The target is RsmD from Kosmotoga, a methyltransferase that modifies guanine 966 of 16S ribosomal RNA.

Target sequence: MLTITGGTLKGRRISTTPRKVTRYTPNIARKALFDIIPVPDKFLDVFSGSGIVAFEALSRGTSDVVCVDSSKVSVRTIYKNASELDLEKHIKVICKDFRRAFIDIEKNGQNFDVIFADPPFRKDYVDDFLKYLMVHKKLLNTSTVIIVETSENEAVKLKNEMIEGFKFIDQRKYGGVFLNFLKVIK

The starting binder is a 66-residue minibinder with this sequence: MTEEEKDRLIERLADIGWDDPSLLSEKQRENENRVAAKLVAGDYERAIEYAKEQGLKKVVAALEAS

Predicted starting complex, target first:
């Protein structure tokens, strides 16, 4: 069961998708994340699933969120949750593969203070996400922090084989997941 | 309305918003998300009615094209 852990919506429950391709950021990891970072003004949630990370950001004072997920079931769930939480003014939902979504977002001139990604548990998605982000640098501003949720194996690989153009800032373990904090090298 | 038809309409709605620079406005986001929530709830007629009341021509066109 997923609940919002802080902010104005603390304790509210989120409807979840039926299981499968998308894992959920556990309450402990999500609470820790938003206790650590400054509250972003603009937040991009890639592989959003039920939208729980995006809703947590909004509860804690984020102004605007963009949620990207290619699953129609996930998108329906995000819309349902946004309506139930009265967050309709603050969220844009994009039902596309992230590579296509990045093109559209970049064309609209939107950049973000924090970009969060919780890709499906497969080895190459983390690399693809980071490489595509580097090709779409207009999504970034000078302060952007990139946060990738990974398994332990992926976290070790990311730390040892950092993709060109990124700087590793921090890595935190919470239960069975790792949060990896990155910035783009200027 | 079947789940499949609902999903197609919601997908169209989630796609058309990036053609309009006003997508960054709170009003436009609110309108699109409220239409989408009505579709998720199975309220197709109410979704179209709301979109028409708010003057969402691109959204109405997408919903009626199905």
């Amino acid at each position: 069961m997923l609940t919002i852990t802080g902010g104005t919506l603390k304790g509210r429950r989120i409807s979840t998708t039926p299981r499968k391709v998308t894992r959920y950021t556990p309450n402990i990891a999500r609470k820790a994340l938003f206790d650590i970072i400054p509250v972003p003004d603009k937040f991009l949630d890639v592989f959003s699933g039920s939208g729980i990370v995006a809703f947590e950001a909004l509860s804690r004072g984020t102004s605007d969120v963009v949620c990207v997920d290619s699953s129609k079931v996930s998108v329906r769930t995000i819309y349902k949750n946004a309506s139930e939480l009265d967050l309709e003014k603050h969220i844009k939902v994009i039902c596309k593969d992230f590579r296509r979504a990045f093109i559209d977002i970049e064309k609209n001139g939107q950049n973000f203070d924090v970009i969060f990604a919780d890709p499906p548990f497969r080895k190459d998605y983390v690399d693809d996400f980071l490489k595509y982000l580097m090709v779409h640098k207009k999504l970034l501003n000078t302060s952007t922090v990139i946060i990738v949720e990974t398994s332990e194996n992926e976290a070790v690989k990311l730390k040892n084989e950092m993709i060109e153009g990124f700087k590793f800032i921090d890595q935190r373990k919470y239960g069975g997941v790792f949060l990896n904090f990155l910035k783009v090298i200027k | 309305m079947t789940e499949e038809e609902k999903d197609r309409l919601i997908e169209r709605l989630a796609d058309i918003g990036w053609d309009d620079p006003s997508l960054l406005s709170e009003k436009q986001r609110e309108n699109e998300n409220r239409v989408a929530a009505k579709l998720v709830a199975g309220d197709y007629e109410r979704a179209i009615e709301y979109a028409k009341e708010q003057g969402l021509k691109k959204v109405v066109a997408a919903l009626e094209a199905s």

The site spans helices and strands of the target. It offers nonpolar surface at Tyr79, Val93 and Ile94, positive charge at Lys72, Arg76 and Lys92, and negative charge at Asp64 and Glu88. The binder meets it mainly with its first two helices. All structures and binding effects described here are computed, and none has been measured. Each variant carries one substitution and is compared with the template, the best design up to that point.

Changing Asn33 to Ser, in the binder's second helix, is predicted to weaken binding greatly. The asparagine hydrogen-bonds to the target backbone at Glu88 and Ile91. Serine rests against the target's Tyr79 and Glu88 but makes neither bond, probably because it is too short, and new contacts elsewhere do not compensate.

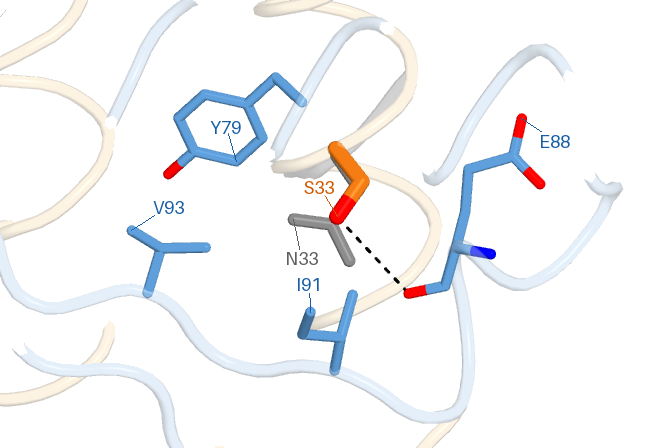
Asn33 to Ser near the target's Tyr79, Glu88, Ile91 and Val93, with the old side chain gray, the new one orange and target residues blue. The close-ups each come from a single predicted structure, whose polar contacts are dashed; the text follows the consensus of the predictions, so the two can differ.

Glu32 to Pro, one position earlier in the binder, comes out far behind in the prediction. The glutamate forms a salt bridge with the target's Lys92, whereas the proline variant cannot be placed on the target with confidence. Proline lacks the amide hydrogen that a helix needs, so a disturbed second helix is a likely cause.

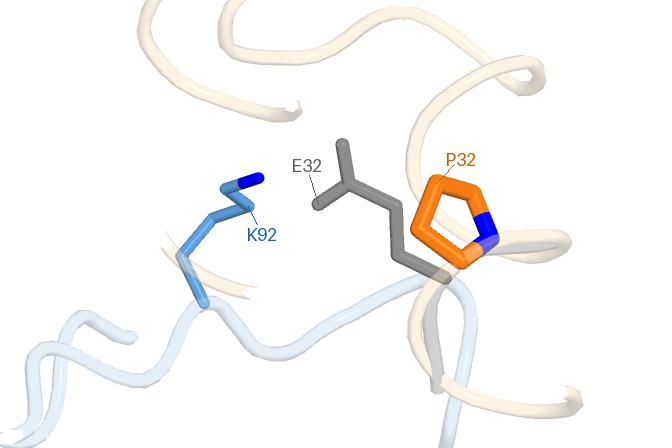
Glu32 to Pro, shown with the target's Lys92.

With the binder's Ala41 changed to Met, predicted binding is much weaker. This second-helix alanine has no consistent contact with the target, and methionine only grazes the target's Lys80 and Ser83. Such faint contacts do not explain the loss.

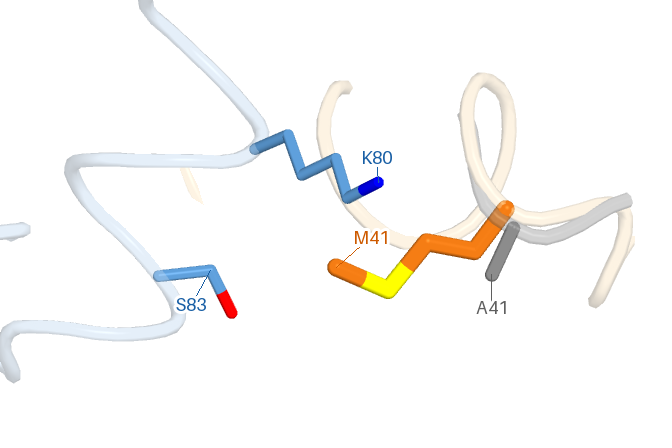
Ala41 to Met beside the target's Lys80 and Ser83.

In the binder's first helix, Ile10 to Val is predicted to weaken binding. Isoleucine lies against both Arg76 and Tyr79 of the target, while valine, one carbon smaller, keeps only Tyr79. The extra carbon may help fill the space along the target helix.

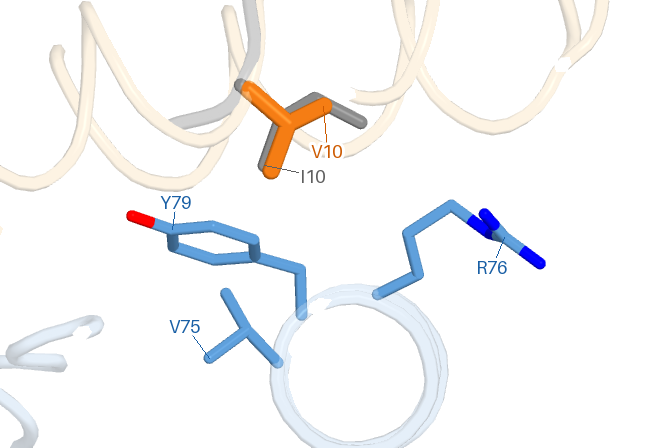
Ile10 to Val with the target's Val75, Arg76 and Tyr79.

Replacing Arg29 with Gln in the second helix puts the binder far behind in the prediction. Arginine pairs with the target's Asp64, hydrogen-bonds to the backbone of Lys89, and lies along Lys89, Ile91 and Lys92. Glutamine merely brushes this stretch, and the binder's neighbouring Glu30 loses its backbone hydrogen bond to the target's Glu88. Both length and positive charge appear to matter.

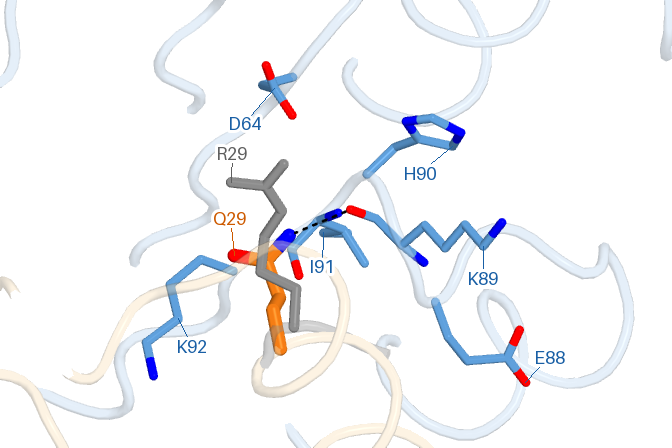
Arg29 to Gln among the target's Asp64, Glu88, Lys89, His90, Ile91 and Lys92.

The variant with Leu13 changed to Met, in the first helix, also comes out behind in the prediction. Leucine has only a glancing contact with the target's Lys92, and methionine adds an equally faint one with Tyr79. Several contacts shift elsewhere, including loss of the backbone bond between binder Glu30 and target Glu88, so the effect may be indirect.

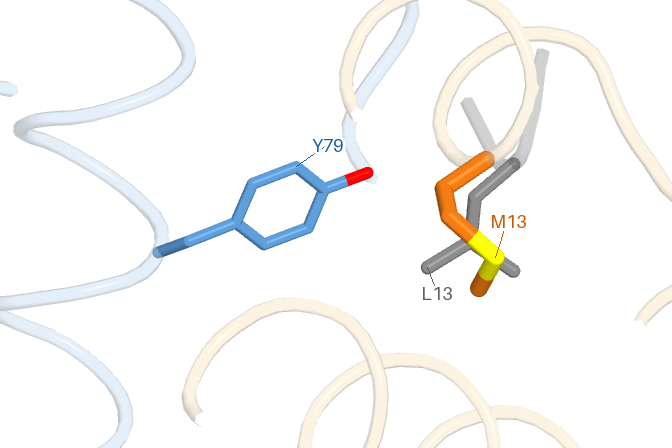
Leu13 to Met near the target's Tyr79.

Leu23 to Lys, in the loop between the binder's first two helices, is predicted to weaken binding sharply. Leucine just reaches the target's Lys92, while lysine makes no lasting contact, and the binder's Trp18 loses its backbone hydrogen bond to the target's Asn108. A positive charge may be unwelcome near Lys92, or the loop may need leucine to hold its shape.

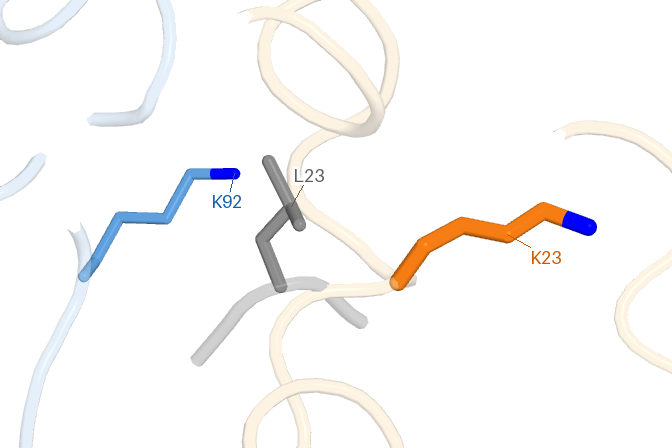
Leu23 to Lys, shown with the target's Lys92.

A large predicted loss follows from Glu3 to Lys, near the start of the binder's first helix. The glutamate forms a salt bridge with the target's Arg76, and lysine puts a positive charge beside that same arginine. Trading attraction for repulsion is the natural explanation.

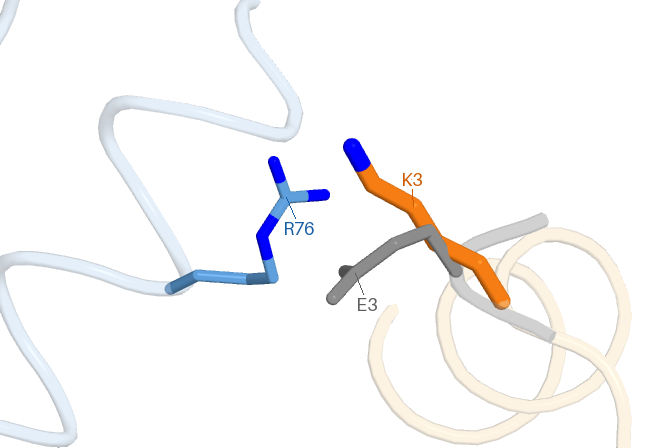
Glu3 to Lys next to the target's Arg76.

Two turns along that helix, Glu11 to Arg falls far behind in the prediction. Arginine lies against the target's Lys72 and Cys95 but gives up the glutamate's salt bridge with Lys72. Together with the result at position 3, this suggests that the target's basic helix prefers acidic partners.

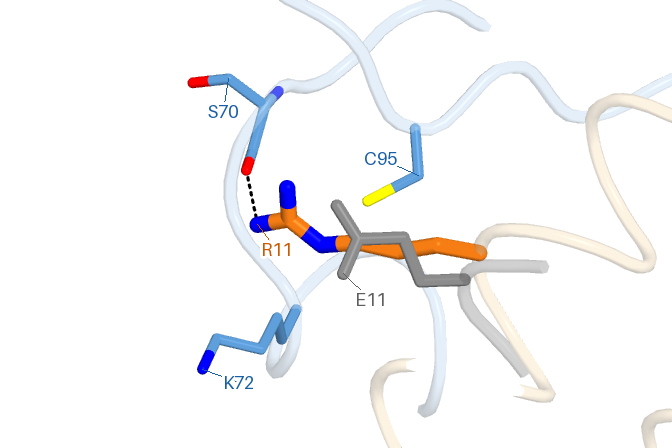
Glu11 to Arg with the target's Ser70, Lys72 and Cys95.

Ala14 to Ile, also in the binder's first helix, is predicted to strengthen binding. Alanine only skims the target's Tyr79 and the strand from Lys92 to Cys95, whereas isoleucine packs against Tyr79 and Val93, plausibly filling a nonpolar gap. The binder's Trp18 also gains a hydrogen bond to the backbone of Val93, although a few contacts lapse, including that of binder Ile10 with target Arg76. This variant becomes the template.

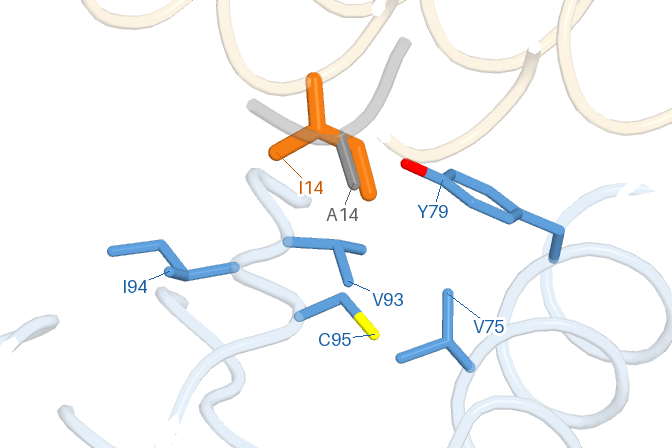
Ala14 to Ile among the target's Val75, Tyr79, Val93, Ile94 and Cys95.

On this template, Arg34 to Val in the second helix comes out behind in the prediction. The long arginine lies against the target's Glu88, which valine scarcely reaches, and binder Ile14 loses its contact with target Val93. A short, uncharged side chain seems a poor match for this acidic neighbour.

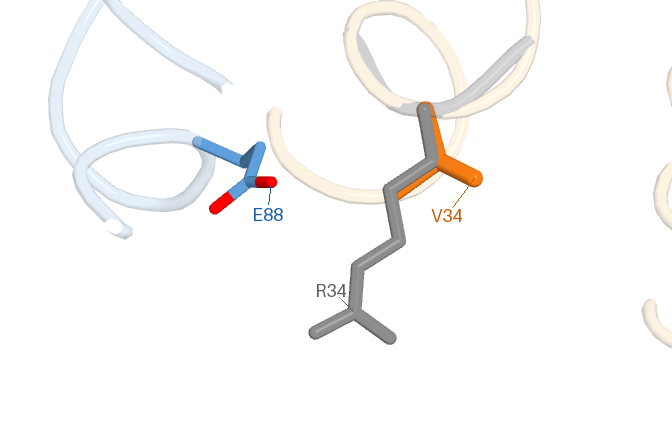
Arg34 to Val beside the target's Glu88.

Changing the binder's loop residue Glu26 to Gly comes out ahead in the prediction. The glutamate only grazes the target's Lys89 and His90, and glycine has no stable contact. Binder Glu30 loses its backbone bond to target Glu88, and binder Glu32 its salt bridge with target Lys92. The contacts do not explain the gain, though glycine may let the loop turn more easily. The template now carries Ile14 and Gly26.

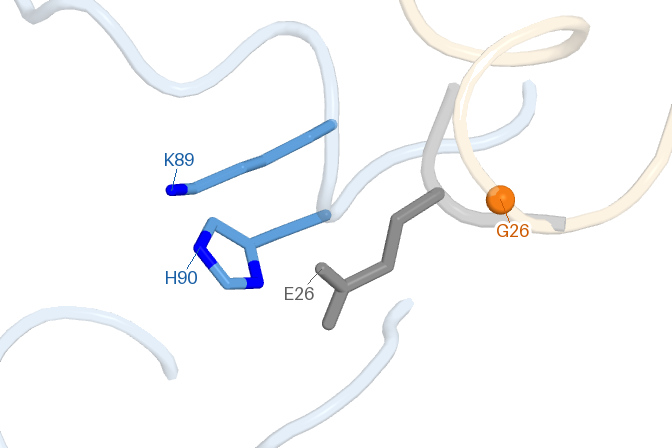
Glu26 to Gly near the target's Lys89 and His90.

Asn33 to Ser, made in this new background, is again predicted to weaken binding greatly. Serine keeps the hydrogen bond to the target backbone at Glu88 this time, but loses both the bond and the packing with Ile91. Binder Arg29 also lets go of the backbone of target Lys89. The two serine variants suggest that the longer amide is needed to bridge both backbone sites.

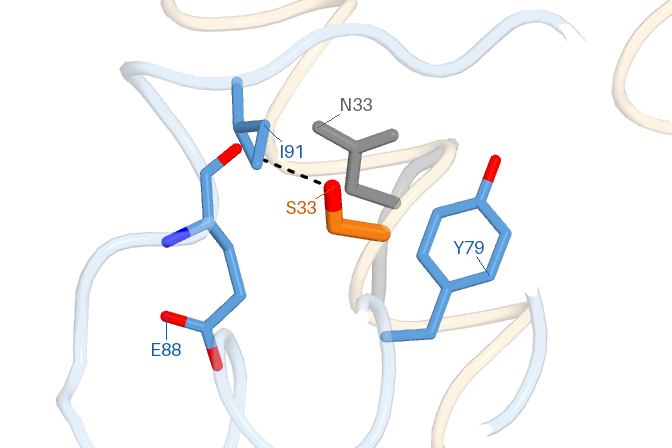
Asn33 to Ser with the target's Tyr79, Glu88 and Ile91.

When Arg34 to Val is repeated on the current template, the predicted loss is large. The binder's arginine now forms a salt bridge with the target's Glu88 as well as packing against it, and valine barely makes contact. Having more to lose may explain the heavier penalty. The salt bridge between binder Glu3 and target Arg76 also disappears.

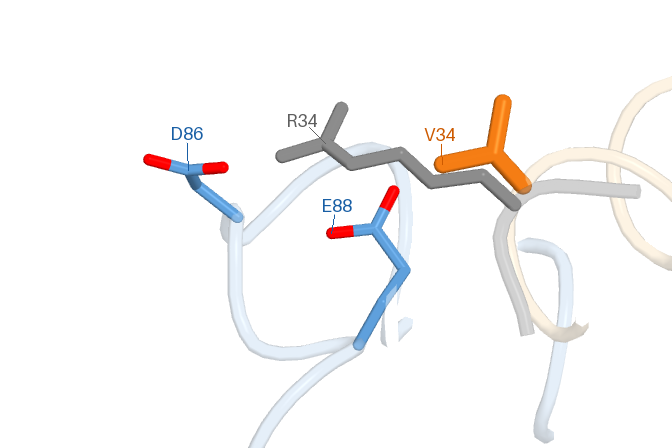
Arg34 to Val near the target's Asp86 and Glu88.

Glu32 to Leu, in the binder's second helix, is predicted to strengthen binding. The glutamate has already lost its target partner in this template, and leucine finds none, so contacts offer no explanation. Unlike proline, leucine favors a helix and may steady this one. It joins Ile14 and Gly26 in the template.

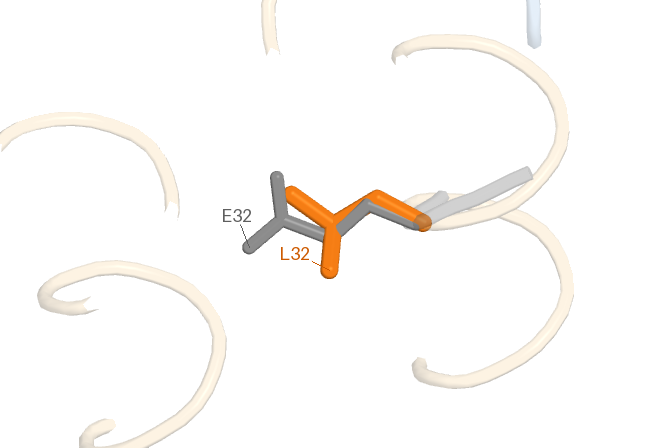
Glu32 to Leu, with no target residue close enough to be drawn.

With Glu30 changed to Arg in the same helix, the binder comes out behind in the prediction. Both side chains lie against the target's Glu88 and Lys89, but binder Asn33 loses its packing with target Ile91, and binder Trp18 with target Asp104. Added positive charge near Lys89 may nudge the binder out of position.

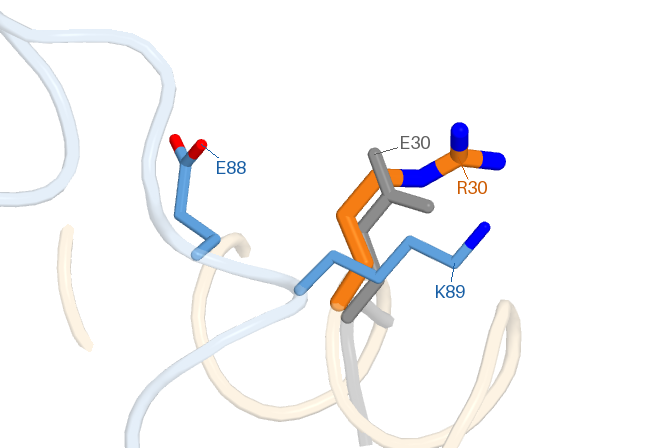
Glu30 to Arg beside the target's Glu88 and Lys89.

The best design overall combines Ala14 to Ile, Glu26 to Gly and Glu32 to Leu. It comes out far ahead of the starting binder in the prediction, and its interface is modelled with confidence.

Final sequence: MTEEEKDRLIERLIDIGWDDPSLLSGKQRENLNRVAAKLVAGDYERAIEYAKEQGLKKVVAALEAS

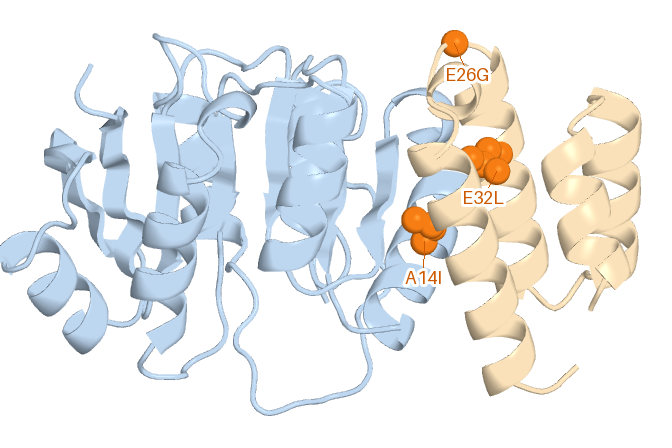
The whole final complex, with the target pale blue, the binder pale orange and the side chains that differ from the start as orange spheres.

Against this target, the predictions favor a first helix with acidic residues at positions 3 and 11, facing the target's Arg76 and Lys72, and isoleucines at 10 and 14 to cover its Tyr79 and Val93. The binder's Asp7 also pairs with Arg76, and its Trp18 spreads across the target's Val66, Lys92, Ile94 and the helix bearing Ile105, although neither position was varied.

In the second helix, the predictions favor arginines at 29 and 34 for the target's Asp64 and Glu88, and asparagine at 33 for the backbone of Glu88 and Ile91. Away from the main contacts, they prefer glycine at 26 and leucine at 13, 23 and 32. They disfavor shorter side chains at 10, 29, 33 and 34, positive charge at 3, 11, 23 and 30, proline at 32, and methionine at 13 or 41.